The surface covered here is a mixed one: a flexible, acidic loop region leads into a proline-rich stretch, and beside them lie strands that expose greasy side chains and some open backbone. It belongs to a TonB C-terminal domain-containing protein from Verrucomicrobiae. Domains of this family typically help pass energy from the inner membrane to transporters in the outer membrane. The binder is a nanobody, a single antibody domain that grips mainly through three loops, CDR1, CDR2 and CDR3. All structures below are modelled, and every gain or loss in binding is a computer's forecast, not a laboratory measurement; whether any of these designs truly binds is unknown.

Target sequence: MDIPRFGRRGKFSDDEDDPLGAGDAAEPPVPTLKTQPIYPSALLKKSIGGKVLVTAVVNVSGQVVKATIKQSSGQNDLDKAAVQAVLKWKFKPGKKNGKPVQATCLIPYTFEVKKN

Starting nanobody: QVQLVESGGGLVQAGGSLRLACIASGRTSSIAAMAWFRQAPGKEREFVAAIFWFGRKTYYGESVKGRFTISRDNAKNTVYLQMNRLKPEDTAVYFCAAADWFFTRPSSEKIYGFWGQGTQVTVSS

Backbone model:
Amino acid sequence: MDIPRFGRRGKFSDDEDDPLGAGDAAEPPVPTLKTQPIYPSALLKKSIGGKVLVTAVVNVSGQVVKATIKQSSGQNDLDKAAVQAVLKWKFKPGKKNGKPVQATCLIPYTFEVKKN
Amino acid sequence: QVQLVESGGGLVQAGGSLRLACIASGRTSSIAAMAWFRQAPGKEREFVAAIFWFGRKTYYGESVKGRFTISRDNAKNTVYLQMNRLKPEDTAVYFCAAADWFFTRPSSEKIYGFWGQGTQVTVSS
Repeated sequence: MDIPRFGRRGKFSDDEDDPLGAGDAAEPPVPTLKTQPIYPSALLKKSIGGKVLVTAVVNVSGQVVKATIKQSSGQNDLDKAAVQAVLKWKFKPGKKNGKPVQATCLIPYTFEVKKN
Repeated sequence: QVQLVESGGGLVQAGGSLRLACIASGRTSSIAAMAWFRQAPGKEREFVAAIFWFGRKTYYGESVKGRFTISRDNAKNTVYLQMNRLKPEDTAVYFCAAADWFFTRPSSEKIYGFWGQGTQVTVSS
């Protein structure tokens, strides 16, 4: 199963998201190691960049066990570099009711060539 | 790596309005979300609002929903908090925060790795 799929559009509304003071006891996973992607040299030389948003699944041990593209840069090699970097992140696991649980995070990368 | 500087705090009468700004510098290309928190004297720090950087999703604390609006200017790496119909209980130090990753519950302080020094907002009756 390579891609999660909605049978229809999910709900995305400010009124549906009220995390303050809600009864939900879930604690976020907390990164302990963050990795930067390696800029693909062919694209770097051409100054081809973009923004990538990666979905990371963090297991009960704090390991990233799945990394998928949520928002593509439009360049396969940038997307692949981002996924490879996210797979190396480490976390303290997320918790619910004091017990470690699997959690999902979003990790952005921006590939750009800075001029000074 | 990301530095945040708040501005726009001050003294305002109840019922008035105030607009806070938070300018980000440094590795701003890594920002996934920005948020405002506040802390009144003798109270725990409270989530006010957050904005996700890869879309238009905004989030508000229950006590400010309908009165406060968070917005951003990506070209200036700036987030704003428009505060309308201010009440004495809105008196607090307001902190800007930023995260280089995102979790679905943006009210948790633990997701924000970068914090400003805070700006005082005082609402008199």

Residues were numbered sequentially along each chain, not by an antibody scheme. In the starting model, CDR3 did most of the work. The binder's Trp101 lay against the target's Pro29, Pro31, Trp89 and Cys105, Phe103 covered Pro28 and Pro29, and Phe102 paired backbone to backbone with Leu106. Two salt bridges framed the loop: binder Asp100 with target Lys34, and binder Lys110 with target Glu27. From CDR2, Phe52 touched Leu106, while Phe54 reached Leu53 and Pro108. Each round tested one or two replacements on the working design, which changed only when a variant was predicted to bind better.

The first round combined F103M and R105I, both in CDR3. Phe103 sat on the target's Pro28 and Pro29; Arg105 only grazed Asp24 and Ala26. Computed F103M with R105I against the working design: negative for predicted binding, so the design stayed as it was. Met103 still covered both prolines, while Ile105 held nothing steadily. The contacts explain little, though a flat aromatic ring may suit prolines better than a flexible thioether chain.

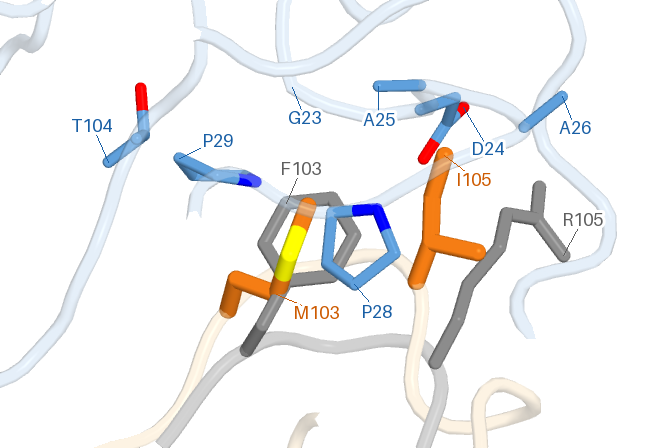
F103M and R105I, with the old side chains in gray, the new ones in orange and target residues including Ala25, Ala26, Pro28 and Pro29 in blue. Throughout, dashed lines are the polar contacts of just the one model drawn; only those that persist from model to model count as bonds in the text.

The second round paired T58Y in CDR2 with S107L in CDR3. Neither Thr58 nor Ser107 had a steady contact with the target. It was a variant whose predicted binding came out weaker than that of the working design, and it was set aside. Tyr58 reached the target's Phe12, but Leu107 found nothing, and the binder's Phe52 let go of Leu106. Perhaps the new contact did not repay the lost one.

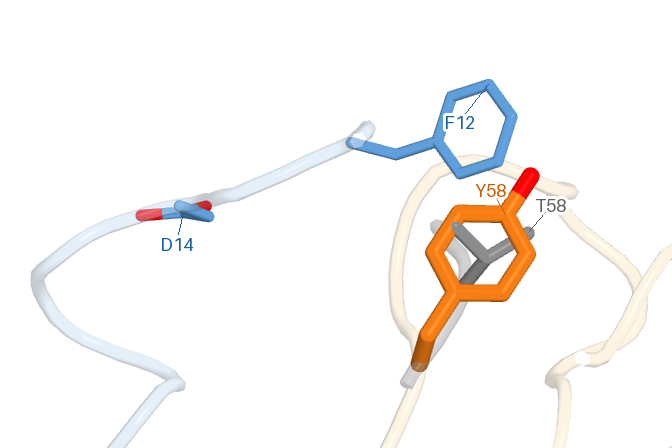
T58Y, drawn with the target's Phe12 and Asp14.

Next came F54Y in CDR2 and R105M in CDR3. Phe54 rested on the target's Leu53 and Pro108, and Arg105 again only grazed the loop at Asp24 and Ala26. Carrying F54Y and R105M, the binder was about unchanged in predicted binding, and the working design was kept. Tyr54 held the same two residues, and its backbone gained a hydrogen bond to Gln71. Met105 settled on Ala26, Glu27 and Pro28 as the binding mode shifted. More contacts did not bring a better prediction, and the model does not show why.

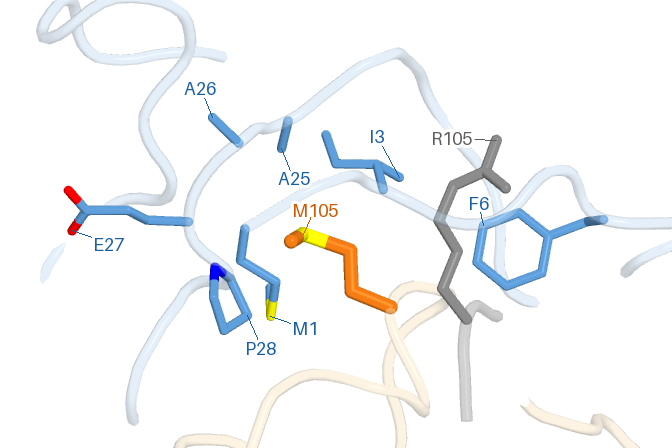
R105M, drawn with target residues including Ala25, Ala26, Glu27 and Pro28.

The fourth round tried F52V and F103L, trimming two aromatic residues. Phe52 touched the target's Leu106, and Phe103 covered Pro28 and Pro29. Mutant F52V with F103L: predicted target binding diminished, and the design did not move on. Leu103 kept both prolines and added Cys105, but Val52 held nothing, and Lys110 lost its salt bridge with Glu27 in a shifted pose. Valine is probably too small to replace phenylalanine at 52, though the pair cannot be split.

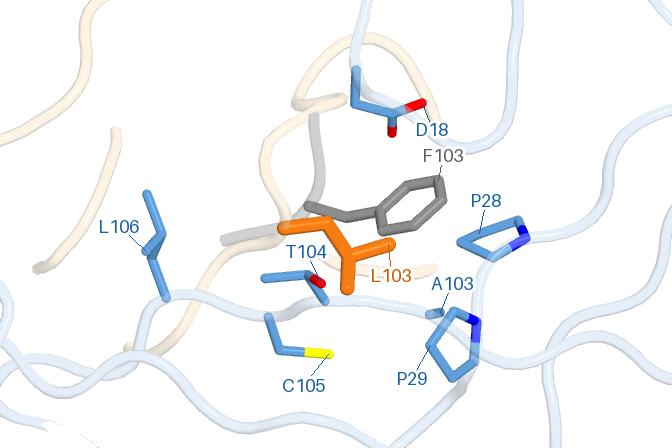
F103L, drawn with target residues including Pro28, Pro29, Cys105 and Leu106.

In the fifth round, F54V joined K110S. Phe54 lay on the target's Leu53 and Pro108; Lys110 formed a salt bridge with Glu27 and also touched Pro28 and Val30. Against the target, F54V and K110S made for a worse binder, by prediction, and were dropped. Val54 moved to Lys51 and Gln71, while Ser110 just brushed Pro28. Serine carries no charge to offer Glu27, which may account for part of the loss.

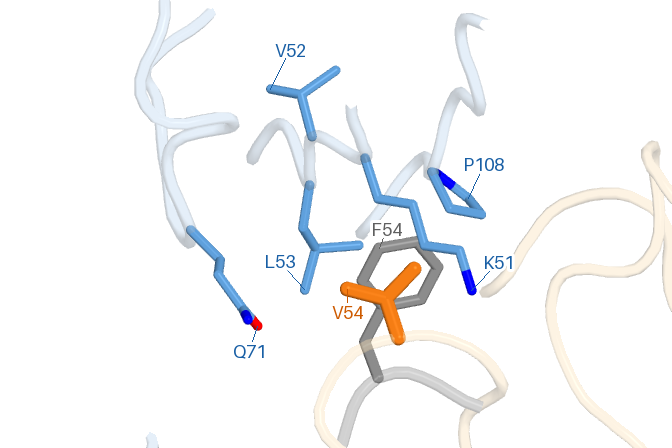
F54V, drawn with the target's Lys51, Val52, Leu53, Gln71 and Pro108.

The sixth round combined Y59F in CDR2 with D100G in CDR3. Tyr59 packed against the target's Asp17, and Asp100 held Lys34 through a salt bridge. Computed Y59F with D100G against the working design: strongly negative for predicted binding, and the design stayed put. The model placed neither new residue with confidence, so no new contacts can be read. Glycine has no side chain with which to answer the lysine's charge, a likely part of the cost.

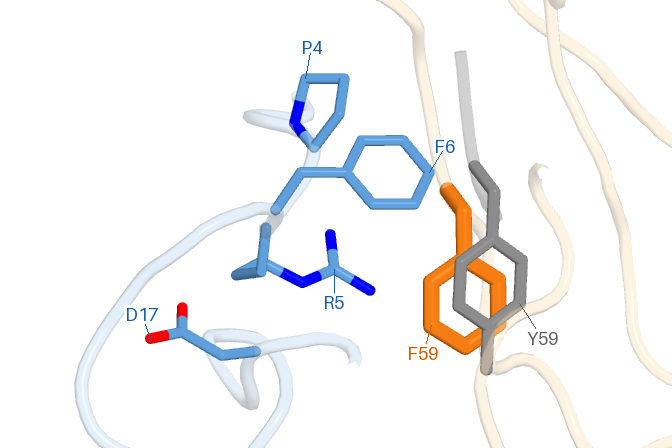
Y59F, drawn with the target's Pro4, Arg5, Phe6 and Asp17.

The seventh round tested D100G alone, again taking away the partner of the target's Lys34. Its predicted binding was weaker than that of the working design, which was retained. Here, too, the position of Gly100 was uncertain. With nothing else changed, the loss belongs to this replacement, and the missing negative charge is the natural suspect. The drop was smaller than in the previous round, which suggests that Y59F had added harm of its own.

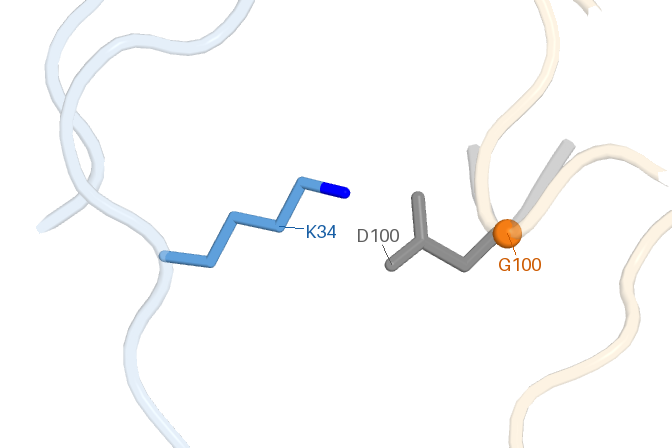
D100G, drawn with the target's Lys34.

Round eight brought A32N in CDR1 and F102H in CDR3. Ala32 touched the target's Pro108. Phe102 packed on Leu106 and paired with it backbone to backbone. Carrying A32N and F102H, the binder was impaired in predicted binding, so neither was kept. Asn32 still met Pro108, but His102 only skimmed Cys105 and Leu106, and the backbone pairing was gone. Phe54 gained Gln71 and Phe103 gained Leu20 without making up the difference. The more polar histidine may suit greasy Leu106 less well.

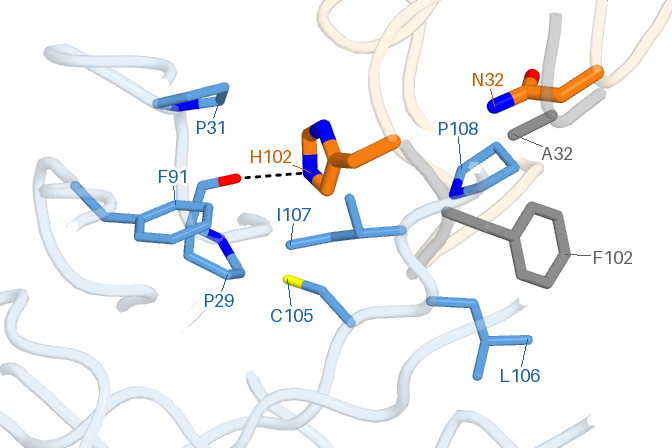
A32N and F102H, drawn with target residues including Cys105, Leu106 and Pro108.

The ninth round made one change, W101Y, at the center of CDR3. Trp101 spread over the target's Pro29, Pro31, Trp89 and Cys105. Mutant W101Y: predicted target binding greatly enhanced, and the tyrosine became part of the working design. Tyr101 kept Pro31 and Cys105, and its side chain formed a hydrogen bond to the backbone of Pro29. Elsewhere, Lys57 met Asp18 and Arg105 met Ala26. A likely reason is that tyrosine keeps an aromatic ring while adding a hydroxyl group that can hydrogen-bond.

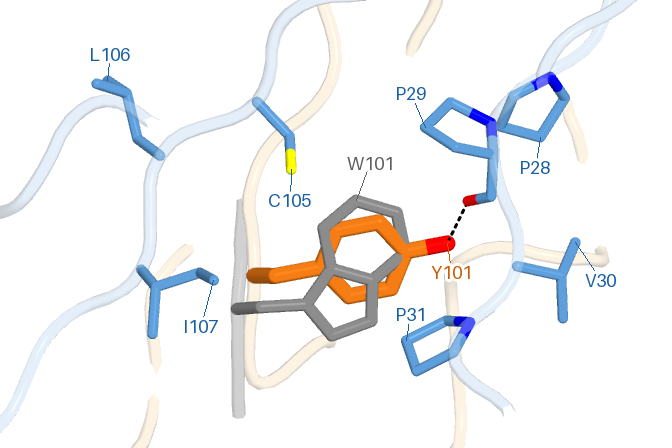
W101Y, drawn with target residues including Pro29, Pro31 and Cys105.

On that new base, the tenth round added S30N in CDR1 and F103W in CDR3. Ser30 just brushed the target's Pro108, while Phe103 now covered Ala25, Glu27, Pro28 and Pro29. Against the target, S30N and F103W made for a better binder, by prediction, and both were carried forward. Asn30 packed on Tyr109, and its side chain hydrogen-bonded to the backbone of Thr110. Trp103 kept its predecessor's contacts and added Ala26. Larger aromatic area over the prolines is one plausible reason, but the two changes were not separated.

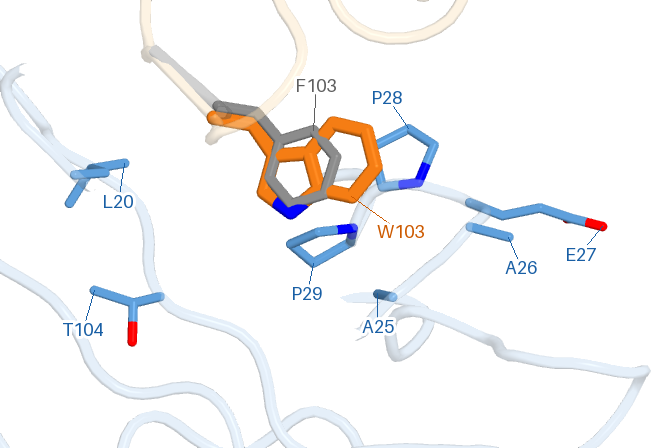
F103W, drawn with target residues including Ala25, Ala26, Glu27, Pro28 and Pro29.

The eleventh round set F52L beside Y101I. Phe52 by now touched the target's Pro19, Leu53 and Leu106; Tyr101 held the backbone of Pro29 and packed on Pro31, Phe91 and Cys105. Computed F52L with Y101I against the working design: strongly negative for predicted binding, and the design was left alone. Leu52 lost its steady contacts, and Ile101 kept only Pro31 and Cys105. Isoleucine has neither ring nor hydroxyl, which probably hurt at 101.

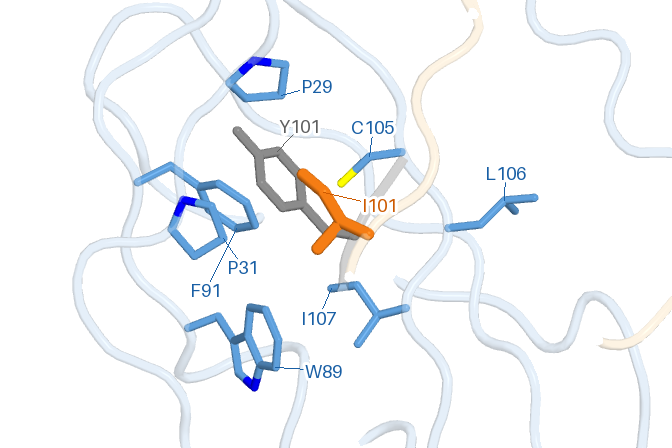
Y101I, drawn with target residues including Pro29, Pro31, Phe91 and Cys105.

In the twelfth round R105I returned, this time alone. Arg105 lightly touched the target's Ala25 and Ala26. The variant's predicted binding was weaker than that of the working design, and arginine stayed. Ile105 brushed only Ala26; the pose shifted, and contacts from Phe54 to Lys51 and from Asp100 to Lys34 disappeared. The loss belongs to this replacement, but so slight a change in local contact does not really explain it.

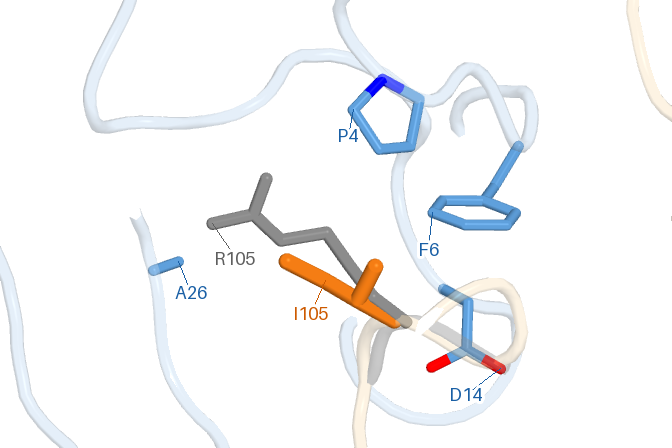
R105I, with the old binder laid onto the new pose, drawn with the target's Pro4, Phe6, Asp14 and Ala26.

The thirteenth round combined F52M with Y101W, which put the original tryptophan back. Phe52 touched the target's Pro19, Leu53 and Leu106, and Tyr101 had its hydrogen bond to Pro29 along with Pro31, Phe91 and Cys105. Carrying F52M and Y101W, the binder was badly impaired in predicted binding, and both were dropped. Met52 kept only Leu106. Trp101 regained Pro29, Pro31, Trp89 and Cys105, but not the hydrogen bond. The missing tyrosine hydroxyl is a reasonable explanation for part of the loss.

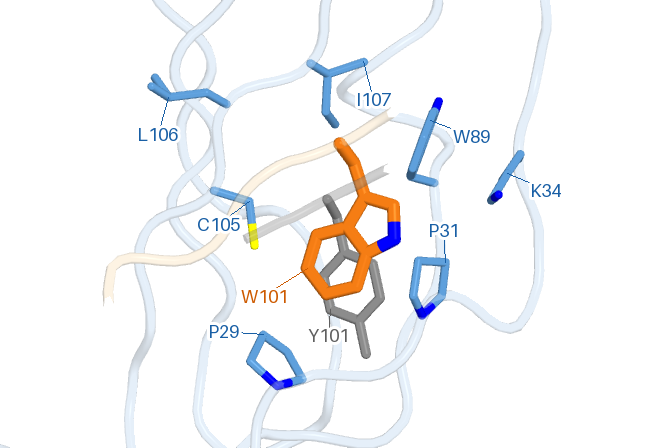
Y101W, drawn with target residues including Pro29, Pro31, Trp89 and Cys105.

The fourteenth round changed neighbors in CDR2, G55N and R56K. Gly55 skimmed the target's Glu16, and the backbone of Arg56 hydrogen-bonded to that same residue. Mutant G55N with R56K: predicted target binding diminished, so the working design was kept. Neither Asn55 nor Lys56 held the target steadily, and Tyr101 lost Phe91. Lysine keeps arginine's positive charge, so charge alone probably does not explain the result.

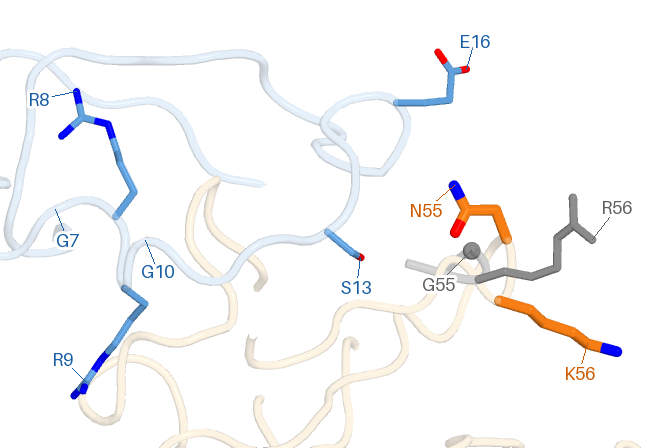
G55N and R56K, drawn with target residues including Arg8, Arg9, Ser13 and Glu16.

In the fifteenth round, Y101M came with T104E. Tyr101 had the contacts described before, and Thr104 packed on the target's Leu20. Against the target, Y101M and T104E made for a much worse binder, by prediction, and were rejected. Met101 still packed on Pro29, Pro31 and Cys105 but lost the hydrogen bond, while Glu104 swung to Phe6 in a shifted pose. Phe52 and Phe102 both moved onto Ile3. Methionine's lack of a ring and hydroxyl likely contributed; the share due to Glu104 is unknown.

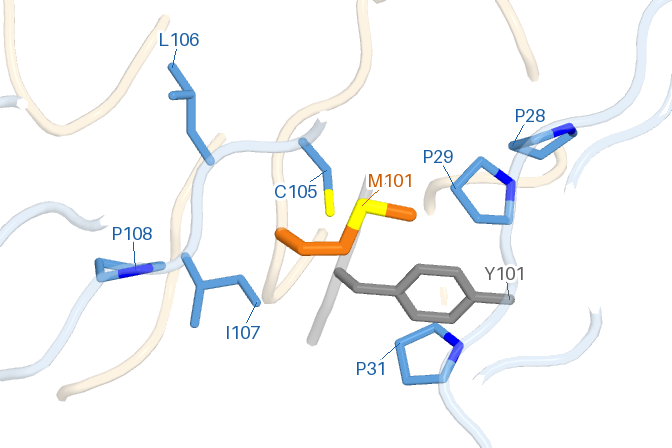
Y101M, drawn with target residues including Pro29, Pro31, Cys105 and Leu106.

The sixteenth round paired F54Q with R105K. Phe54 packed on the target's Lys51, Leu53 and Pro108; Arg105 grazed Ala25 and Ala26. Computed F54Q with R105K against the working design: positive for predicted binding, and both replacements were adopted. Gln54 kept Leu53 and Pro108, and its backbone hydrogen-bonded to Gln71. The side chain of Lys105 formed a hydrogen bond to the backbone of Ala25. That firmer polar hold on the loop may have helped, though the pair leaves the credit shared.

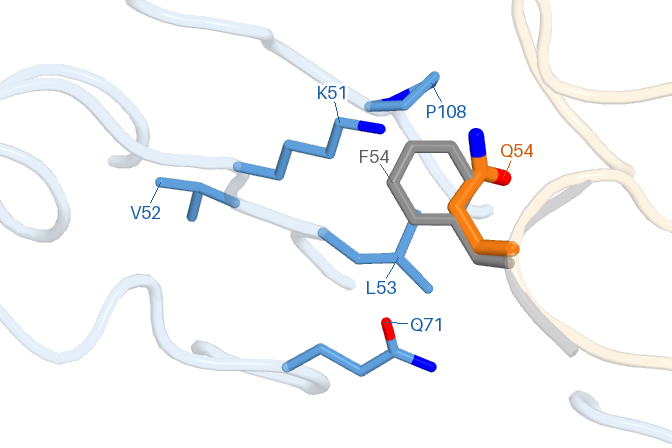
F54Q, drawn with the target's Lys51, Val52, Leu53, Gln71 and Pro108.

The seventeenth round tried N30I and W103F. Asn30 lightly touched the target's Gln36, Pro108, Tyr109 and Thr110, and Trp103 covered Ala25, Glu27, Pro28 and Pro29. The variant's predicted binding was weaker than that of the working design, which stood. Ile30 only brushed Pro108. Phe103 kept all four of tryptophan's contacts, yet backbone hydrogen bonds from Ser29 to Thr110 and from Gln54 to Gln71 were lost. Isoleucine's side chain cannot hydrogen-bond, which may matter beside this polar strand end.

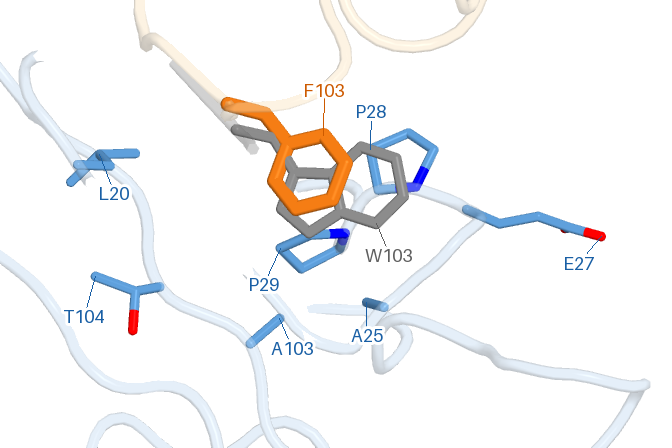
W103F, drawn with target residues including Ala25, Glu27, Pro28 and Pro29.

The best design overall was therefore the one adopted in round sixteen, carrying S30N, F54Q, W101Y, F103W and R105K. It was predicted to bind far better than the starting nanobody.

Final nanobody: QVQLVESGGGLVQAGGSLRLACIASGRTSNIAAMAWFRQAPGKEREFVAAIFWQGRKTYYGESVKGRFTISRDNAKNTVYLQMNRLKPEDTAVYFCAAADYFWTKPSSEKIYGFWGQGTQVTVSS

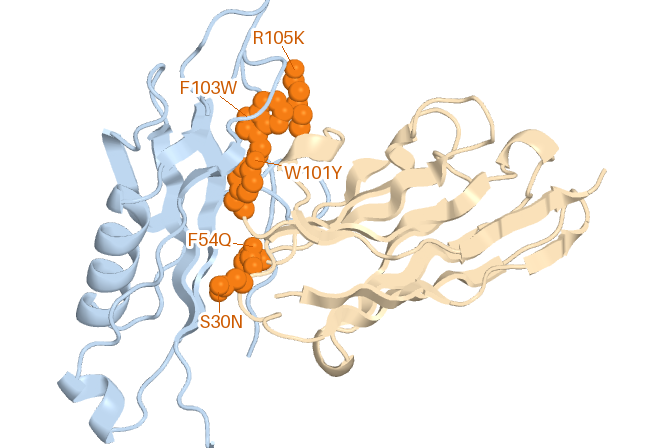
The whole final complex, with the target in pale blue, the binder in pale orange and the side chains that differ from the start as orange spheres.

What the predictions favor for this target is an aromatic CDR3 core with charged residues around it. Position 101 gave the clearest lesson: tyrosine, which packs on Pro31, Phe91 and Cys105 while bonding to the backbone of Pro29, is favored over tryptophan, and pairs containing isoleucine or methionine there fared far worse. At 103, a broad aromatic residue over Pro28 and Pro29 looks best, with tryptophan ahead, although every test there came with a partner. Phe102 appears worth keeping against Leu106, as does Phe52, since each smaller or more flexible side chain tried at 52 belonged to a losing pair.

Charge matters at the edges. Asp100 should stay to meet Lys34, as its loss alone was costly. Lys110, facing Glu27, is probably best left positive, and Tyr59 best left as tyrosine beside the acidic loop. At 105, isoleucine is to be avoided; lysine is promising, but was tested only alongside F54Q. Position 54 seems to accept glutamine or tyrosine better than valine, and asparagine at 30 looks useful near Thr110, both with the doubt that paired changes leave. Above all, the predictions warn against counting contacts: several variants kept or gained them and still fared no better.